# Interface substitutions in a minibinder against a DUF2384 domain-containing protein

Target, a DUF2384 domain-containing protein: MTVSAGVYAYITEQRELLARLERFAGTSEYRFLLAAIEPMAVENPEPWLSEWLIHPAPGLGGLPIDAVALPGGVDRVQQHLLWMTTFVVS

Starting binder: STKKEEIIKIVKSTIKKILETDDEEEAKKILEEGAEDVKEVADEALAEGGEEEEEEGEEIEAIEMYRRFDENREDLVWFVLRAKKSKS

Here is the predicted structure of the unmutated complex.
């Protein structure tokens, strides 16, 4: 059985995305963003934030994990995250 | 009440309606209606903003809130729905 080139490309892309997430998770910038969601009291905040970081956010122009790599990007992503949090914390 | 307060009210009402539906297409319609209502208030703020400095500042804030809501409405819906599910 042969796996198509399209499937291999997709898998490769996902592996690279997860590797970038892993590297970011070891940074103080990640902890800075993690602190922003503490008021939401989600049950598993690190998996939750990790999933958000790799989900397209059109308001940030794409994936938050890509946005944090730009100059000033961590602050921009944090402000976006804080703004959205205000609608969840009642 | 100010134009800024009207926009906040519309945004919160729009989000409440989205939280009551499980259908993505219905949520998009609710967002479109909310965005049009906010745009109408923002347009009114622009038409009025040239007369007084204090009101002009509030109407600039209303325009900025409209822009932020309009540009980020899909992000906001996903975020709110996911956060609510994570608490149950």
């Amino acid at each position: 059985m042969t796996v198509s080139a399209g499937v291999y490309a997709y898998i490769t892309e996902q592996r690279e995305l997860l590797a970038r997430l892993e590297r970011f998770a070891g940074t103080s910038e990640y902890r800075f963003l993690l602190a922003a969601i503490e008021p939401m009291a989600v049950e598993n905040p690190e998996p939750w934030l990790s999933e958000w970081l790799i989900h397209p956010a059109p308001g940030l122009g794409g994936l938050p994990i890509d946005a944090v790599a730009l100059p000033g990007g961590v602050d921009r992503v944090q402000q976006h995250l804080l703004w959205m949090t205000t609608f969840v914390v009642s | 009440s100010t134009k800024k307060e009207e926009i906040i009210k519309i945004v919160k009402s729009t989000i409440k309606k989205i939280l009551e539906t499980d259908d993505e297409e219905e949520a998009k319609k609710i967002l479109e209606e909310g965005a049009e209502d906010v745009k109408e208030v923002a347009d009114e703020a622009l038409a009025e903003g040239g007369e007084e400095e204090e009101e002009e500042g509030e109407e600039i804030e209303a325009i900025e809130m409209y822009r932020r809501f309009d540009e980020n409405r899909e992000d906001l819906v996903w975020f709110v729905l996911r956060a609510k599910k994570s608490k149950s």

All structures and outcomes described here were computed, and none was confirmed by experiment.

## Helix 1 and the binding face of helix 3

Trial 1 introduced I8T into binder helix 1, and predicted affinity fell sharply from the baseline, which was the starting design. I8 had made no consistent contact with the target, so the contacts did not explain why the variant could no longer be placed reliably.

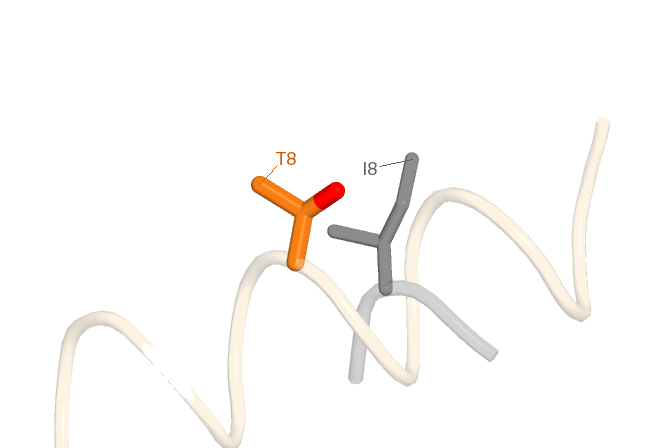
Binder substitution I8T, with the old side chain gray and the new one orange; target residues, blue in close-ups, are too distant to be drawn here. The close-ups each come from a single predicted structure, whose polar contacts are dashed; only those that persist from model to model count as bonds in the text.

Trial 2 combined R68I and R82D in helix 3 and ranked far lower. Binder R68 had rested against target W83, while R82 had contacted target W48 and E51. The variant's placement was uncertain, but an aspartate near E51 might have introduced charge repulsion.

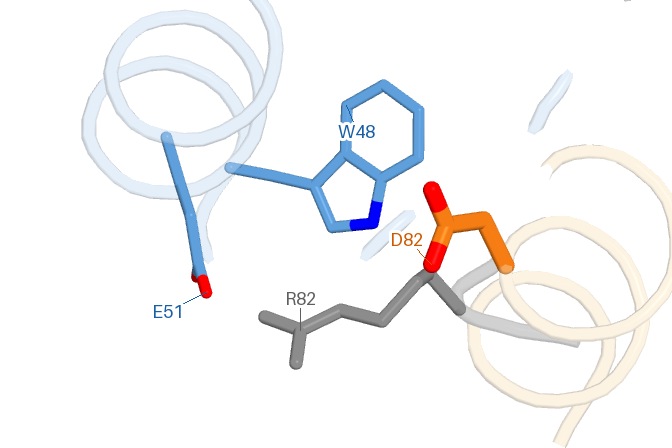
R82D beside target W48 and E51, with the variant superimposed on the baseline pose.

In trial 3, V80K was predicted to be severely damaging. Binder V80 had made a nonpolar contact with target V88, and no dependable complex emerged with lysine. A long, charged side chain probably suited this hydrophobic patch poorly.

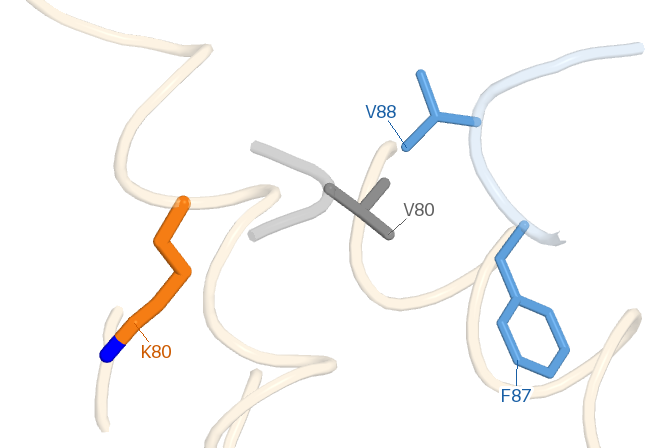
V80K near target F87 and V88, with the variant overlaid on the baseline pose.

Trial 4 paired R68Q with S86R, and the modelled interface deteriorated greatly. Binder R68 had contacted target W83, and S86 had touched target V42 while sharing a backbone hydrogen bond with E43. With the binding mode unresolved, shortening one side chain could not be separated from enlarging the other.

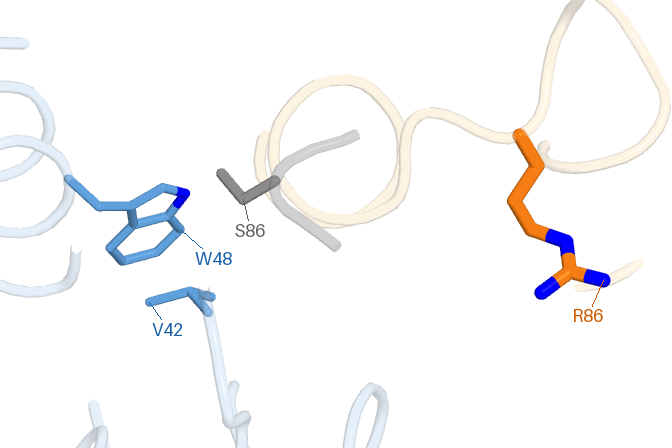
S86R near target V42 and W48, with the variant placed in the baseline pose.

## The aromatic centre of helix 3 and its surroundings

With F79H in trial 5, predicted affinity dropped steeply. Binder F79 had occupied a largely hydrophobic pocket formed by target M40, W48, L81, M84, T85 and V88. The variant could not be positioned with confidence, plausibly because histidine's smaller, polar ring is costly to bury among such residues.

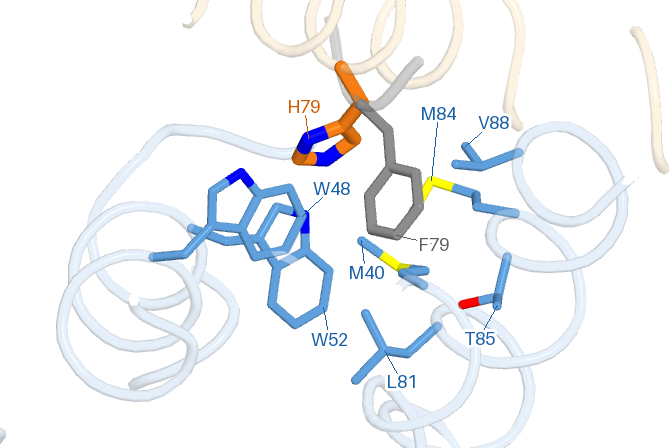
F79H among target M40, W48, W52, L81, M84, T85 and V88, with the variant superimposed on the baseline pose.

Trial 6 made R68K, N72Y and W78F together and ranked far below the baseline. Binder R68 and N72 had both contacted target W83, with N72 also reaching target H80. Binder W78 had lain against target W52 and hydrogen-bonded to H55. The new arrangement was too uncertain to assign the loss to one substitution.

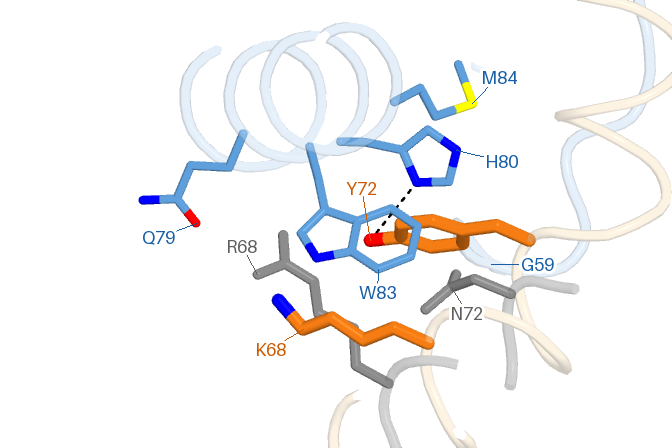
N72Y and R68K with target G59, Q79, H80, W83 and M84.

The combination of N72T, F79Y and S86L in trial 7 was predicted to be highly damaging. It altered binder residues facing target H80 and W83, the hydrophobic pocket and V42, respectively, and left no well-defined complex. Burial of the tyrosine hydroxyl was one possible cause.

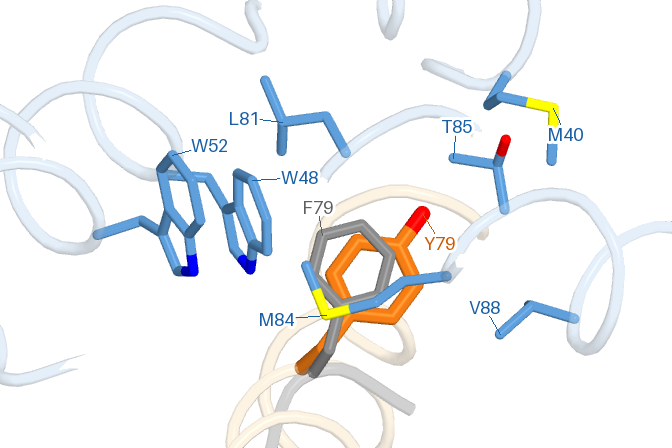
F79Y with target M40, W48, W52, L81, M84, T85 and V88.

Trial 8 joined E71Q to F79Y, and predicted affinity again fell sharply. Binder E71 had only grazed target G59, which made the pocket substitution the likelier cause. However, F79Y was not isolated, and the variant's contacts could not be read reliably.

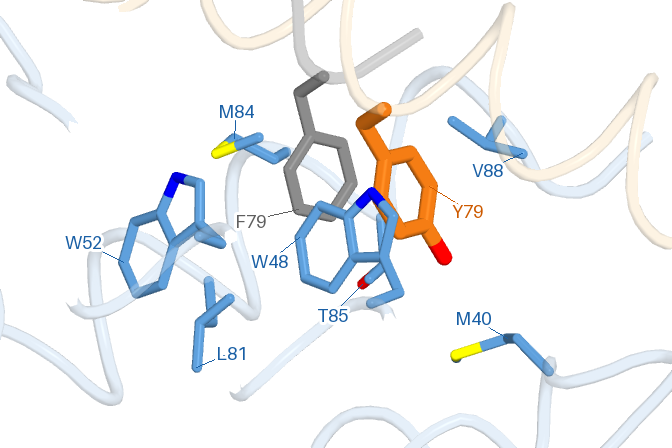
F79Y and the surrounding target residues, including M40, W48, L81 and M84.

Trial 9 introduced W78Y and S86H, and the modelled interface improved. Binder Y78 kept the contacts with target W52 and H55 but lost the hydrogen bond to H55, suggesting that this bond was dispensable. Binder H86 retained the backbone bond with target E43 and exchanged contact with V42 for W48, whose indole offers a broad surface to another ring. Binder D75 also gained contact with target P58. Both substitutions entered the baseline.

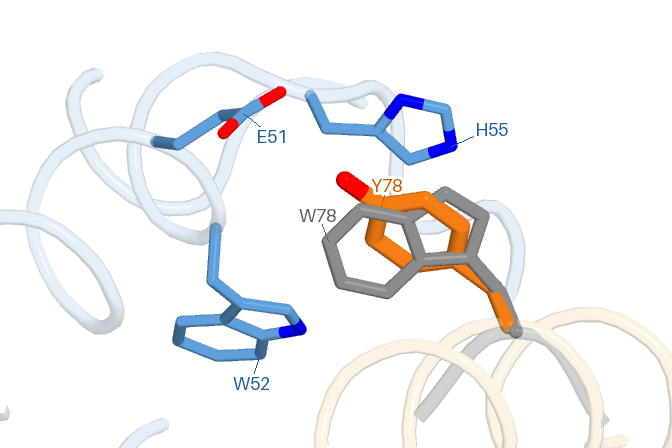
W78Y with target E51, W52 and H55.

In trial 10, a variant carrying D75V, Y78L and F79I ranked far lower than the new baseline. Binder D75 had hydrogen-bonded to target H80 and the G59 backbone, which a valine side chain cannot do. The aromatic rings facing target W52 and the pocket were removed as well. Any of these losses could have left the binder without a clear placement.

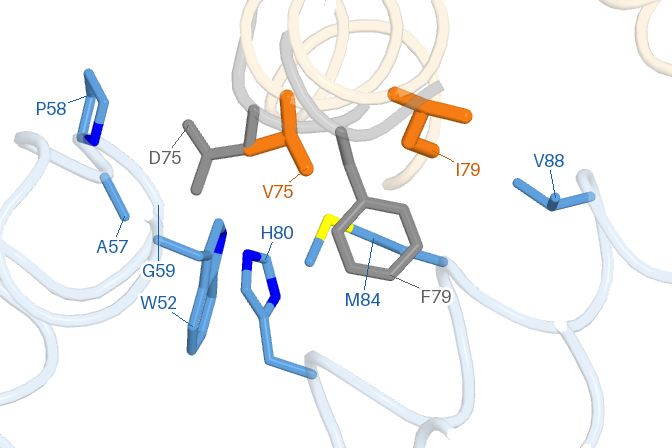
F79I and D75V near target W52, A57, P58, G59, H80, M84 and V88, with the variant overlaid on the baseline pose.

## Helix 1 and the flanks of helix 3

Trial 11 comprised I15W, F69T and N72Y, and the modelled interface deteriorated severely. Binder I15 had contacted target F87, F69 had brushed target W83, and N72 had sat against target H80 and W83. Larger rings at positions 15 and 72 might have crowded these sites, although no trustworthy complex was available to show it.

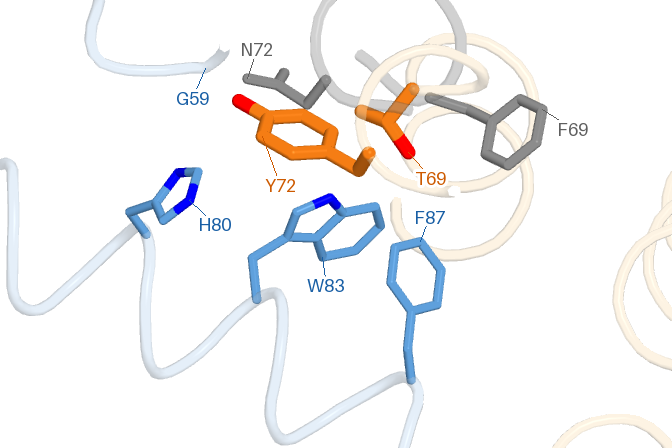
N72Y and F69T with target G59, H80, W83 and F87.

With I8T, V11I and R82L in trial 12, predicted affinity rose. Binder L82 gave up the arginine's salt bridge with target E51 and its hydrogen bonding to W48, but still touched both and added W52, consistent with a nonpolar side chain suiting these tryptophans. Target E51 instead formed a salt bridge with binder K85 and a hydrogen bond with H86, which also reached target P47. Binder I11 kept the contact with target F87, while L76 lost target W83.

All three substitutions were carried forward. I8T, predicted to be damaging alone in trial 1, still made no consistent contact, and why it was tolerated here remained unexplained.

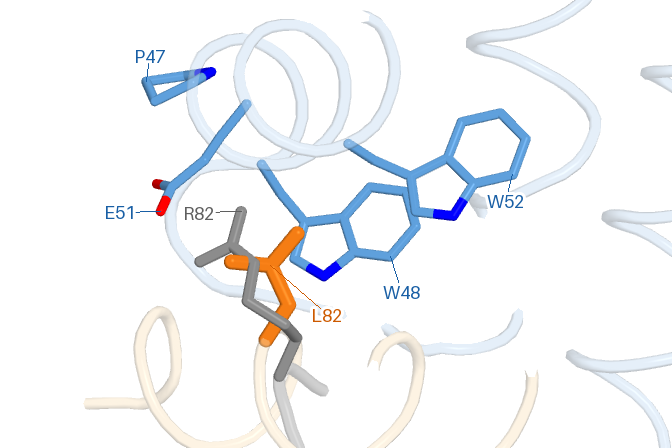
R82L with target P47, W48, E51 and W52.

Trial 13 made the reversion H86S, which ranked far lower. Serine lay against target A41 and V42, losing the histidine's contacts with P47 and W48 and its hydrogen bonds with E43 and E51. Binder D75 also lost target P58 and its bond to G59, although binder E71 and N72 now engaged G59. This single change suggested that the baseline relied on histidine's ability both to pack and to hydrogen-bond.

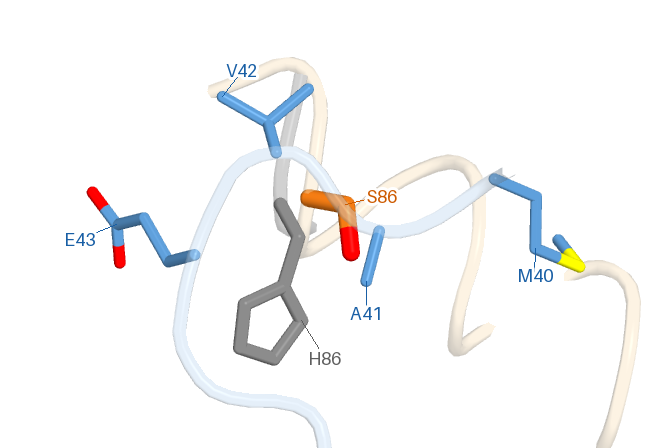
H86S near target M40, A41, V42 and E43, with the earlier binder superimposed on the new pose.

## Helix 3 opposite target W83, M84 and F87

In trial 14, V80H was predicted to be advantageous. Valine had by then made only marginal contact with target V88, whereas binder H80 met target M40 and hydrogen-bonded to the M84 backbone. Unlike the lysine of trial 3, histidine is compact and often neutral, which may have let it supply a polar bond in nonpolar surroundings. Binder T8 and I15 gained contact with target F87 and L76 regained target W83, while F79 lost target T85 and V88. V80H joined the baseline.

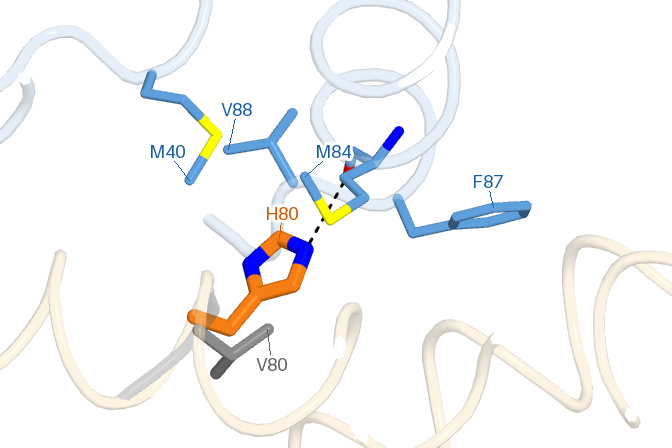
V80H with target M40, M84, F87 and V88.

Trial 15 applied R68N, N72Y and L76F, and predicted affinity fell greatly. Binder N68 and F76 kept their predecessors' partners, while Y72 left target W83 and gained G59 and M84. Binder H80 lost target M40 and its bond to M84, and F79 exchanged target I37 for T85. The added bulk may have shifted helix 3.

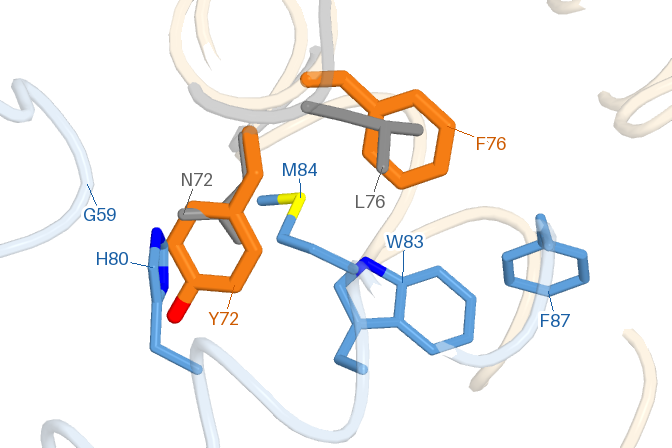
N72Y and L76F with target G59, H80, W83, M84 and F87.

Trial 16 combined N72Y, L76F and A83L and ranked far below the baseline. Binder Y72 added target G59 and M84, F76 kept the leucine's partners, and position 83 switched from target W48 to M40 and V88. Meanwhile, binder F79 lost target I37 and L81 while gaining T85, and binder H80 lost target M40. The larger side chains appeared to make their contacts at the expense of the central pocket.

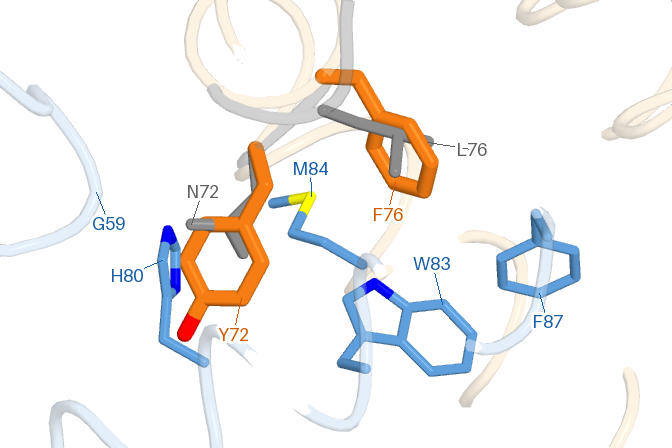
N72Y and L76F beside target G59, H80, W83, M84 and F87.

## The interface as a whole

The best design came from trial 14 and carried I8T, V11I, W78Y, V80H, R82L and S86H. It ranked far higher than the start, and its interface was predicted with confidence.

Final binder: STKKEEITKIIKSTIKKILETDDEEEAKKILEEGAEDVKEVADEALAEGGEEEEEEGEEIEAIEMYRRFDENREDLVYFHLLAKKHKS

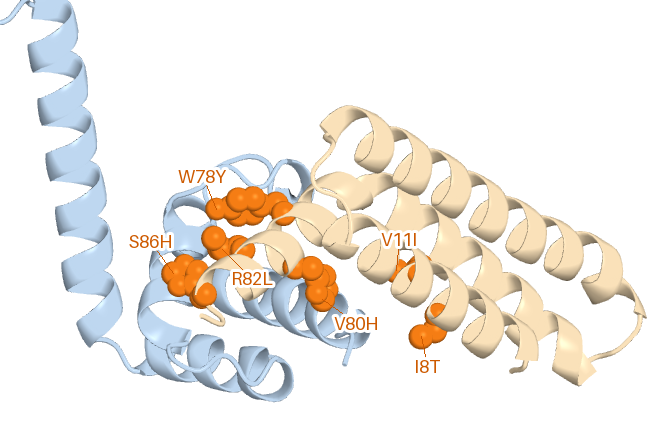
The final complex, with the target pale blue, the binder pale orange and side chains that differ from the start as orange spheres.

The predictions favored a helix centred on binder F79 in the pocket of target I37, M40, W48, L81 and M84. Around it, the best design placed tyrosine at 78 against target W52 and H55, and leucine at 82 against target W48 and W52. Single substitutions supported histidine at binder positions 80 and 86, each combining packing with a hydrogen bond. Binder D75 and K85 supplied further polar anchors, while L76 and helix 1, including I11 and I15, covered target F87.

The predictions disfavored histidine at binder position 79, lysine at 80 and a return to serine at 86. Tyrosine or isoleucine at 79, aspartate at 82, valine at 75, replacement of R68, and added bulk at 72, 76 or 83 also accompanied large losses, but only in combinations, so their individual costs remained uncertain.